Designing a minibinder against a Rothia PTS EIIA domain

The target was a PTS EIIA type-1 domain-containing protein from Rothia, and the sequence used may be just one domain of it.

Target sequence: MFKRTRTPNHNHTATLLSPVTGDLVSLSKVPDLLHARRVLGPGVAIAPEDGLFVAPLDGVVRTSPRTPHAYWIRSEDTLAGAPLEILVLVGTDSSRAQGPAVTPLVADGQRVAAGQPLCRADLEILEAQASSTLSPVVITVCPEGTAINLGTAHATAGSTPLARLTAT

Starting minibinder, 65 residues: MLSEEETAAKFVKLLKKLRKEVKKQGTKFTDKELEERVEDAFKGKAEESTINFYIDIATFRFKEQ

The site combined a stretch of helix and loop, from target Asp32 to Leu40, with strands bearing Trp72, Leu87 and Leu89. Alongside its hydrophobic side chains, the target presented the positive charges of Arg37, Arg62 and Arg66. The binder met this surface mainly with helices 1 and 3.

All structures and outcomes here were computed rather than measured, so they are plausible but untested predictions. Each candidate was made by mutating the running best binder, initially the starting design, and was compared with it.

1. The first candidate carried p.Ser49Ala and p.Asn52Tyr, and its predicted binding was weaker. On binder helix 3, Ser49 had grazed target Ser95 and Asn52 had rested against target Arg66. The candidate could not be placed reliably on the target, so the cause stayed unclear, and the starting design was retained.

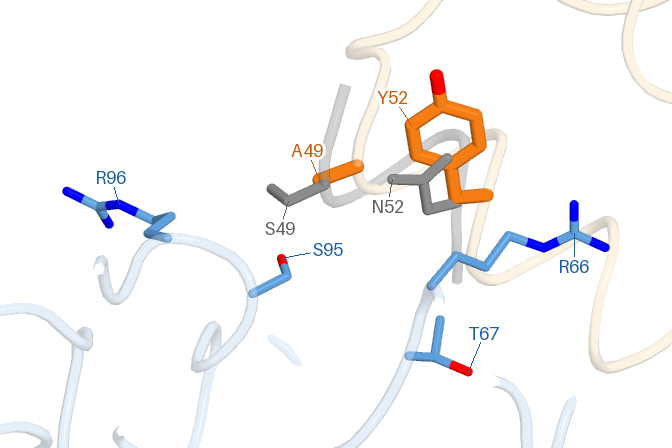
Binder p.Asn52Tyr and p.Ser49Ala near target Arg66, Thr67, Ser95 and Arg96, with old side chains gray, new ones orange and target residues blue. Here and below, any dashes link polar atoms that lie close in one sampled model; the text counts only contacts that most of the models share.

2. With p.Phe53Ile and p.Ile55Gly, predicted binding was far weaker. These helix 3 residues had made nonpolar contacts, Phe53 with target His35 and Leu89, and Ile55 with target Arg66. No dependable complex emerged. Losing the ring may have left a gap, while glycine both removes a side chain and tends to destabilize a helix.

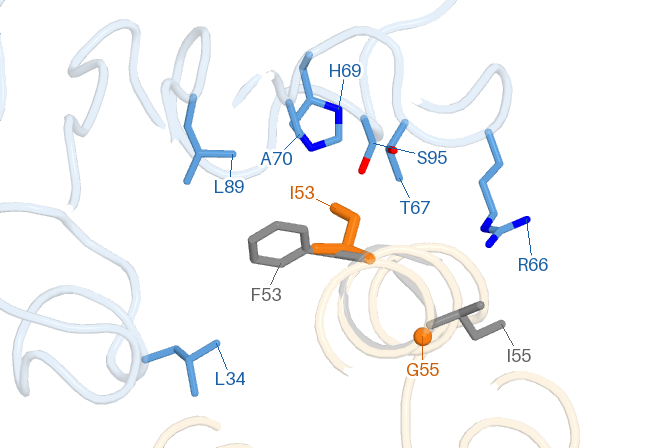
Binder p.Phe53Ile and p.Ile55Gly, overlaid on the earlier design's pose, near target Leu34, Arg66, Thr67 and Leu89.

3. Combining p.Ala9Asp with p.Phe53Tyr made predicted binding stronger. On binder helix 1, Ala9 had lacked a steady partner, whereas Asp9 formed a salt bridge with target Arg37. Binder Tyr53 kept the ring's contacts with target His35 and Leu89 and added a hydrogen bond to that histidine. Either gain could have helped, and this candidate became the running best.

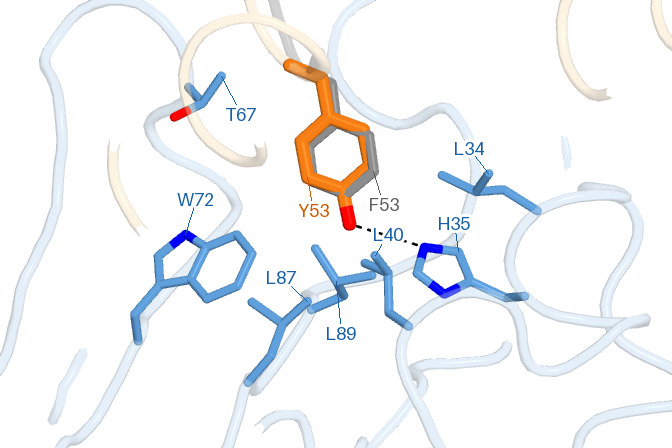
Binder p.Phe53Tyr among target Leu34, His35, Trp72 and Leu89.

4. The pair p.Tyr53Leu and p.Tyr54Leu weakened predicted binding. Binder Leu53 lost the hydrogen bond to target His35 and only brushed target Thr67 and Leu89, while binder Leu54 gave up the contact with target Leu34. Helix 1 contacts also shifted, with binder Asp9 switching from target Arg37 to Arg38. Leucine probably lacked the reach and broad face of the rings.

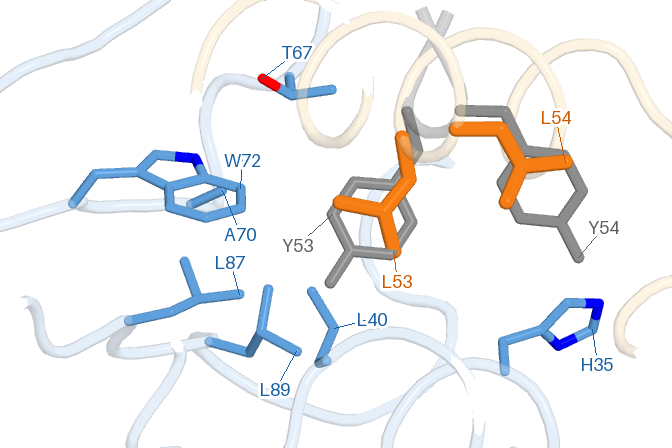
Binder p.Tyr53Leu and p.Tyr54Leu near target His35, Thr67, Trp72 and Leu89.

5. After p.Phe29Leu and p.Phe60Tyr, predicted binding was weaker. Binder position 29, in a loop, had no steady target contact in either form, and Tyr60 on helix 3 lay against target Arg62 and Trp72 just as phenylalanine had. Binder Glu4 lost a hydrogen bond to the backbone of target Leu33, but contacts at the mutated positions did not explain the result.

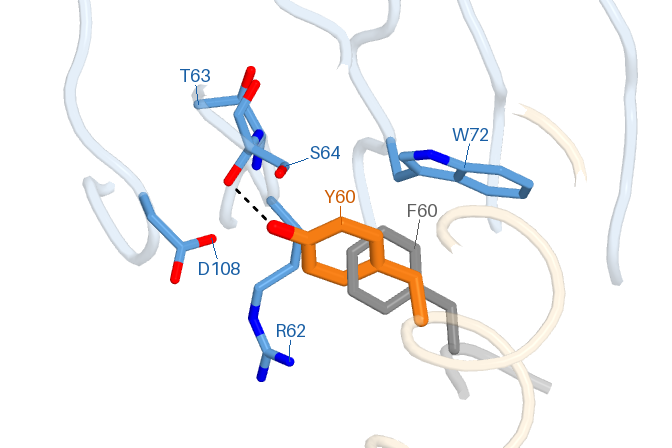
Binder p.Phe60Tyr beside target Arg62, Thr63 and Trp72.

6. Introducing p.Glu35Trp and p.Tyr54Ala left predicted binding much weaker. Glu35, on binder helix 2, had formed a salt bridge with target Arg66, and binder Tyr54 had leaned on target Leu34. The model found no convincing arrangement for the candidate. Removing a charge pair and a large ring together may have been too costly.

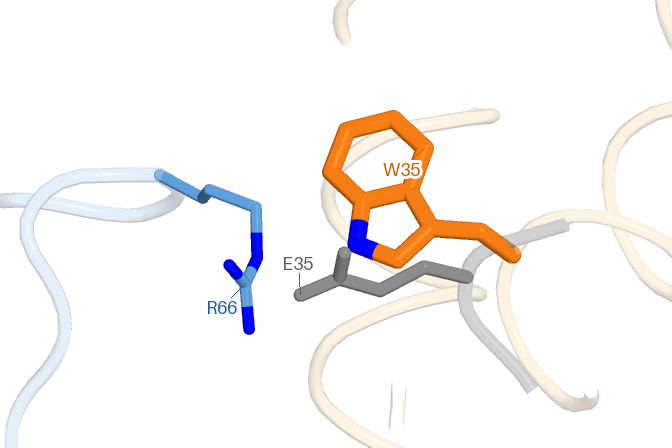
Binder p.Glu35Trp beside target Arg66.

7. The mutations p.Ala8Val and p.Ile57Val gave stronger predicted binding. On binder helix 1, Ala8 had scarcely reached target Leu33 and Leu34, whereas the larger Val8 settled against both. On helix 3, Val57 kept isoleucine's contacts with target Leu40 and Trp72. Target Arg66 gained contact with binder Ile55 and lost its salt bridge to binder Glu35. Fuller coverage of the two leucines was a plausible cause, though neither mutation was tried alone. Both entered the running best.

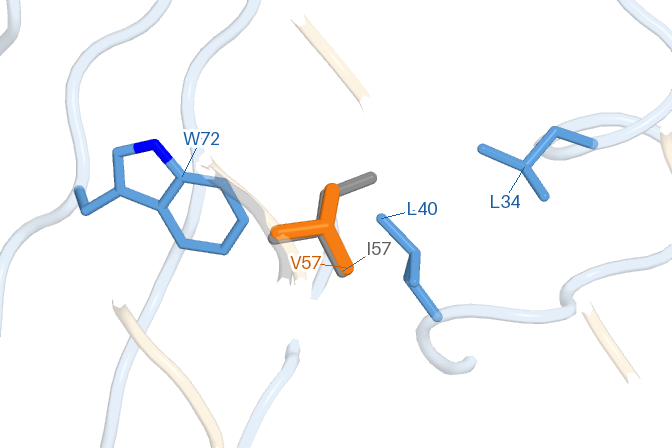
Binder p.Ile57Val near target Leu34, Leu40 and Trp72.

8. For p.Ser49Phe with p.Phe60Arg, the prediction was far weaker binding. Binder Ser49 had touched target Ser95, and binder Phe60 had lain against target Arg62, Thr63 and Trp72. The new complex was too uncertain to interpret, but trading the ring for a positive charge near target Arg62 may have caused repulsion.

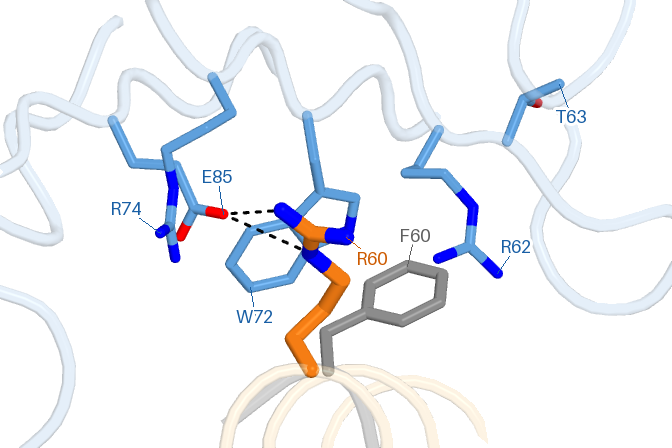
Binder p.Phe60Arg near target Arg62, Trp72, Arg74 and Glu85.

9. Two helix 1 mutations, p.Glu4His and p.Glu5Asp, made predicted binding weaker. Binder His4 kept the hydrogen bond to the backbone of target Leu33 and removed a negative charge from beside target Asp32. Binder Asp5 still touched target Leu33 but lost the salt bridge and packing with target Arg37. Aspartate, one carbon shorter than glutamate, probably could not span that distance.

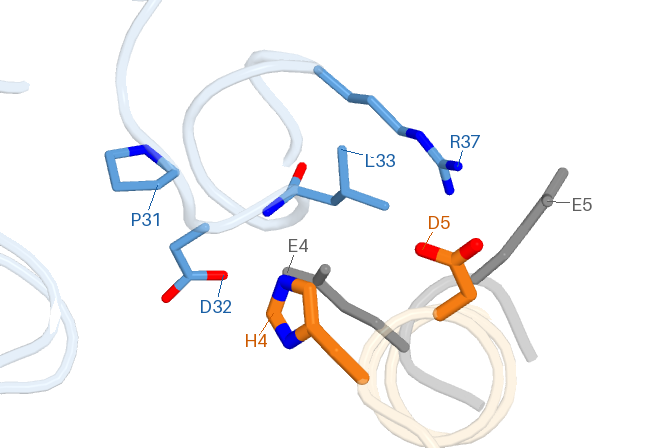
Binder p.Glu4His and p.Glu5Asp beside target Pro31, Asp32, Leu33 and Arg37.

10. A candidate bearing p.Glu35Ile and p.Asp56Asn was predicted to bind far more weakly. Binder Glu35 by now only skimmed target Arg66, but Asp56 on helix 3 had formed a salt bridge with it and a hydrogen bond to target Thr67. With no trustworthy placement to inspect, the lost charge at position 56 was the likelier suspect, though unproven.

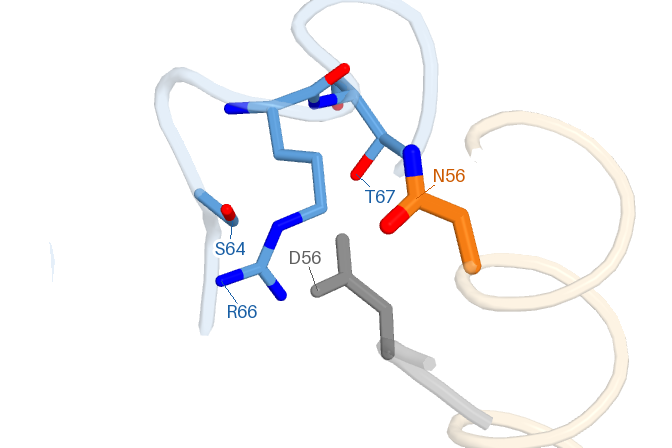
Binder p.Asp56Asn, overlaid on the earlier design's pose, near target Ser64, Arg66 and Thr67.

11. Together, p.Val57Asp and p.Arg61Val greatly weakened predicted binding. Binder Asp57 still touched target Leu40 but lost Trp72, and Val61, also on helix 3, lacked arginine's faint contacts with target Leu40 and Thr140. Stripping water from a carboxylate to place it among hydrophobic residues is costly, which may explain the decline.

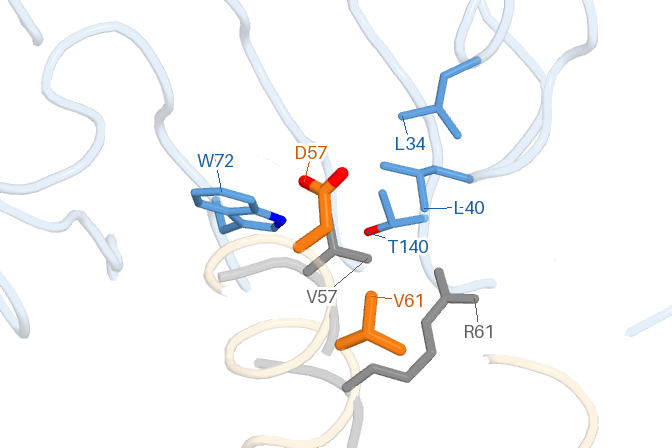
Binder p.Val57Asp and p.Arg61Val near target Leu34, Leu40, Trp72 and Thr140.

12. With p.Glu4Gln and p.Ser49Phe, predicted binding was essentially unchanged, and the running best stayed. Binder Gln4 kept the hydrogen bond to the backbone of target Leu33 without putting a like charge near target Asp32. Binder Phe49 met target Asp93 and Arg96 instead of Ser95. Its apparent tolerance here pointed to binder Arg60 as the main problem in candidate 8.

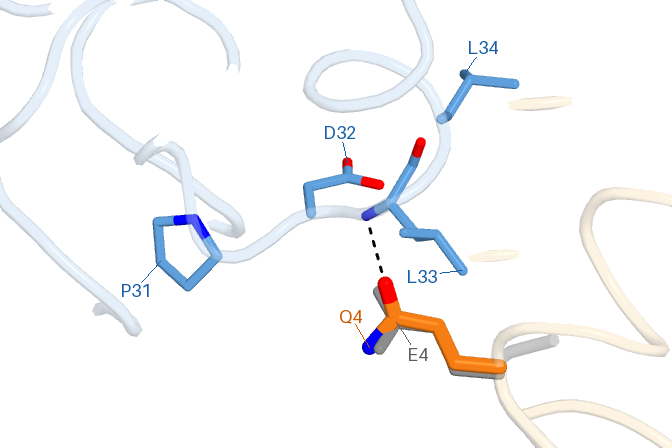
Binder p.Glu4Gln beside target Pro31, Asp32, Leu33 and Leu34.

13. Pairing p.Val57Phe with p.Phe60Glu produced much weaker predicted binding. Binder Phe57 reached target Leu34 and Leu87 as well as Leu40 and Trp72, but binder Tyr53 lost its packing against target His35, perhaps through crowding. Binder Glu60 stayed against target Arg62 and Trp72 but brought its negative charge close to target Glu85. Either effect could have outweighed the added contacts.

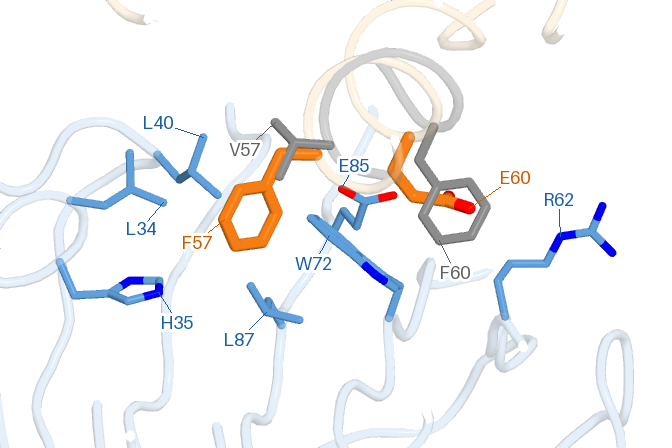
Binder p.Phe60Glu and p.Val57Phe among target His35, Leu40, Arg62, Trp72 and Glu85.

14. On helix 1, p.Asp9Asn and p.Leu15Arg led to weaker predicted binding. Binder Asn9 made only a hydrogen bond to target Arg37 in place of the salt bridge. Binder Arg15 hydrogen-bonded to the backbone of target Val39, which leucine had hardly reached. That gain apparently did not offset the lost charge pair and the lost packing of binder Tyr53 and Ile55 against target His35 and Arg66, respectively.

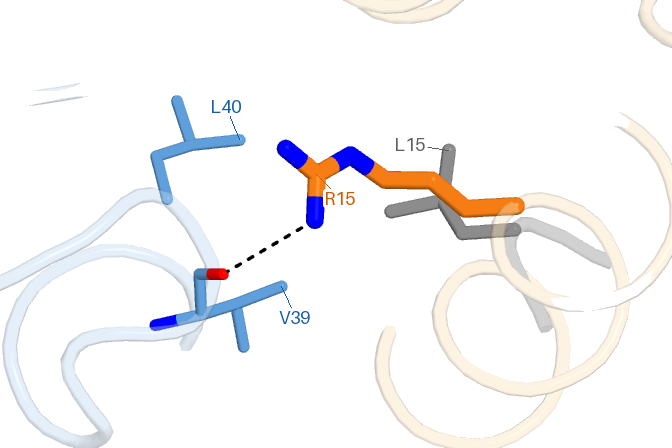
Binder p.Leu15Arg near target Val39 and Leu40.

15. When p.Glu35Trp accompanied p.Val57Glu, predicted binding was far weaker. Binder Glu35 had been marginal at target Arg66, while binder Val57 had nestled against target Leu40 and Trp72. No reliable complex was obtained. An acid at position 57 again seemed a poor match, although binder Trp35 had also been present in the steep decline of candidate 6.

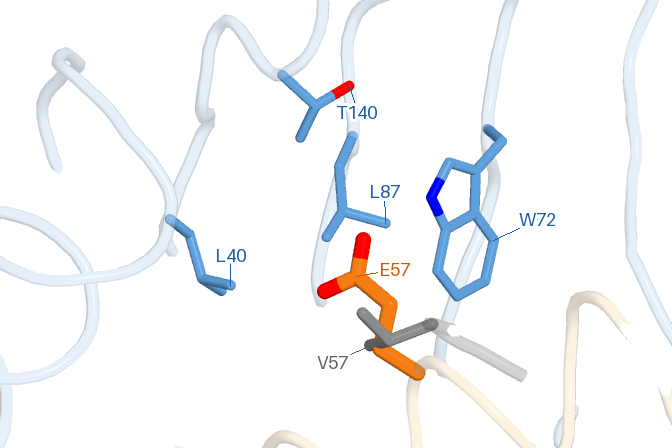
Binder p.Val57Glu near target Leu40, Trp72, Leu87 and Thr140.

16. The combination of p.Asp56Gln and p.Phe60Lys sharply weakened predicted binding. It removed both the charge that had paired with target Arg66 and the ring that had rested on target Arg62 and Trp72. The new contacts could not be established, but the result echoed candidates 8 and 10.

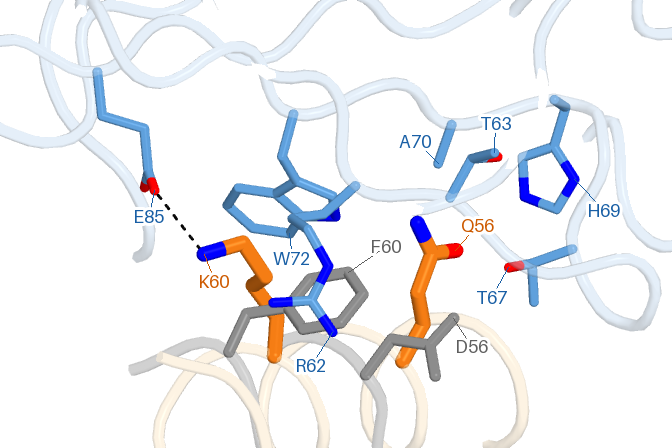
Binder p.Phe60Lys and p.Asp56Gln near target Arg62, Thr67, Trp72 and Glu85.

17. Making p.Glu35Asn and p.Tyr53Phe left predicted binding about the same, and neither was kept. Binder Asn35 lost the faint contact with target Arg66. Binder Phe53 gave up the hydrogen bond to target His35 but packed more widely, adding target Leu40, Thr67, Trp72 and Leu87. The hydroxyl thus appeared dispensable, hinting that binder Asp9 had mattered more in candidate 3.

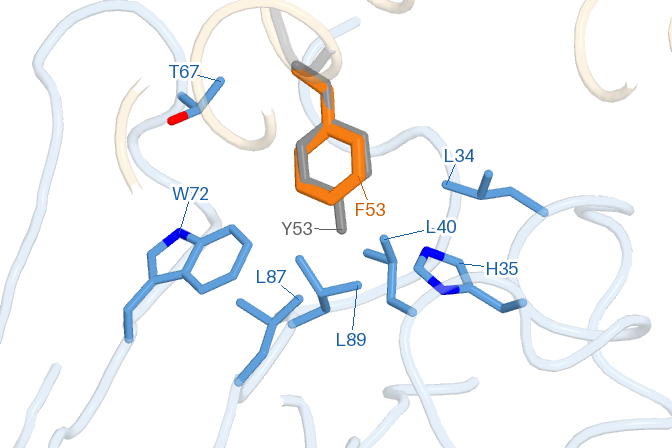
Binder p.Tyr53Phe among target His35, Leu40, Trp72, Leu87 and Leu89.

The overall best was candidate 7, carrying p.Ala8Val, p.Ala9Asp, p.Phe53Tyr and p.Ile57Val. Its interface was modelled with confidence, and its predicted binding was far stronger than the starting design's.

Final sequence: MLSEEETVDKFVKLLKKLRKEVKKQGTKFTDKELEERVEDAFKGKAEESTINYYIDVATFRFKEQ

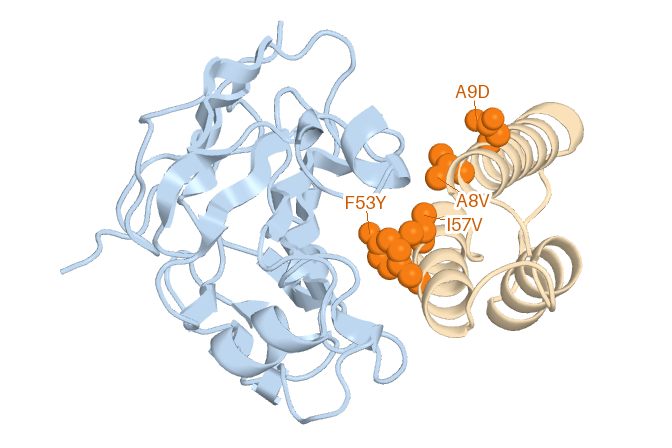
The whole final complex, with the target pale blue, the binder pale orange and the side chains changed from the start as orange spheres.

Because mutations came in pairs, the preferences of individual positions remained inferences. On binder helix 3, the predictions favored a hydrophobic core: tyrosine or phenylalanine at 53 against target His35 and Leu89, tyrosine at 54 against target Leu34, valine or isoleucine at 57 against target Leu40 and Trp72, and phenylalanine at 60 against target Arg62 and Trp72. On helix 1, they favored valine at 8 over target Leu33 and Leu34. Around this core they favored acids facing arginines, with binder Glu5 and Asp9 at target Arg37 and binder Asp56 at target Arg66. Binder positions 4 and 49 appeared more forgiving. The changes to avoid, according to the predictions, were charges at binder positions 57 or 60, loss of the aromatic rings, and shortening or neutralizing those acids.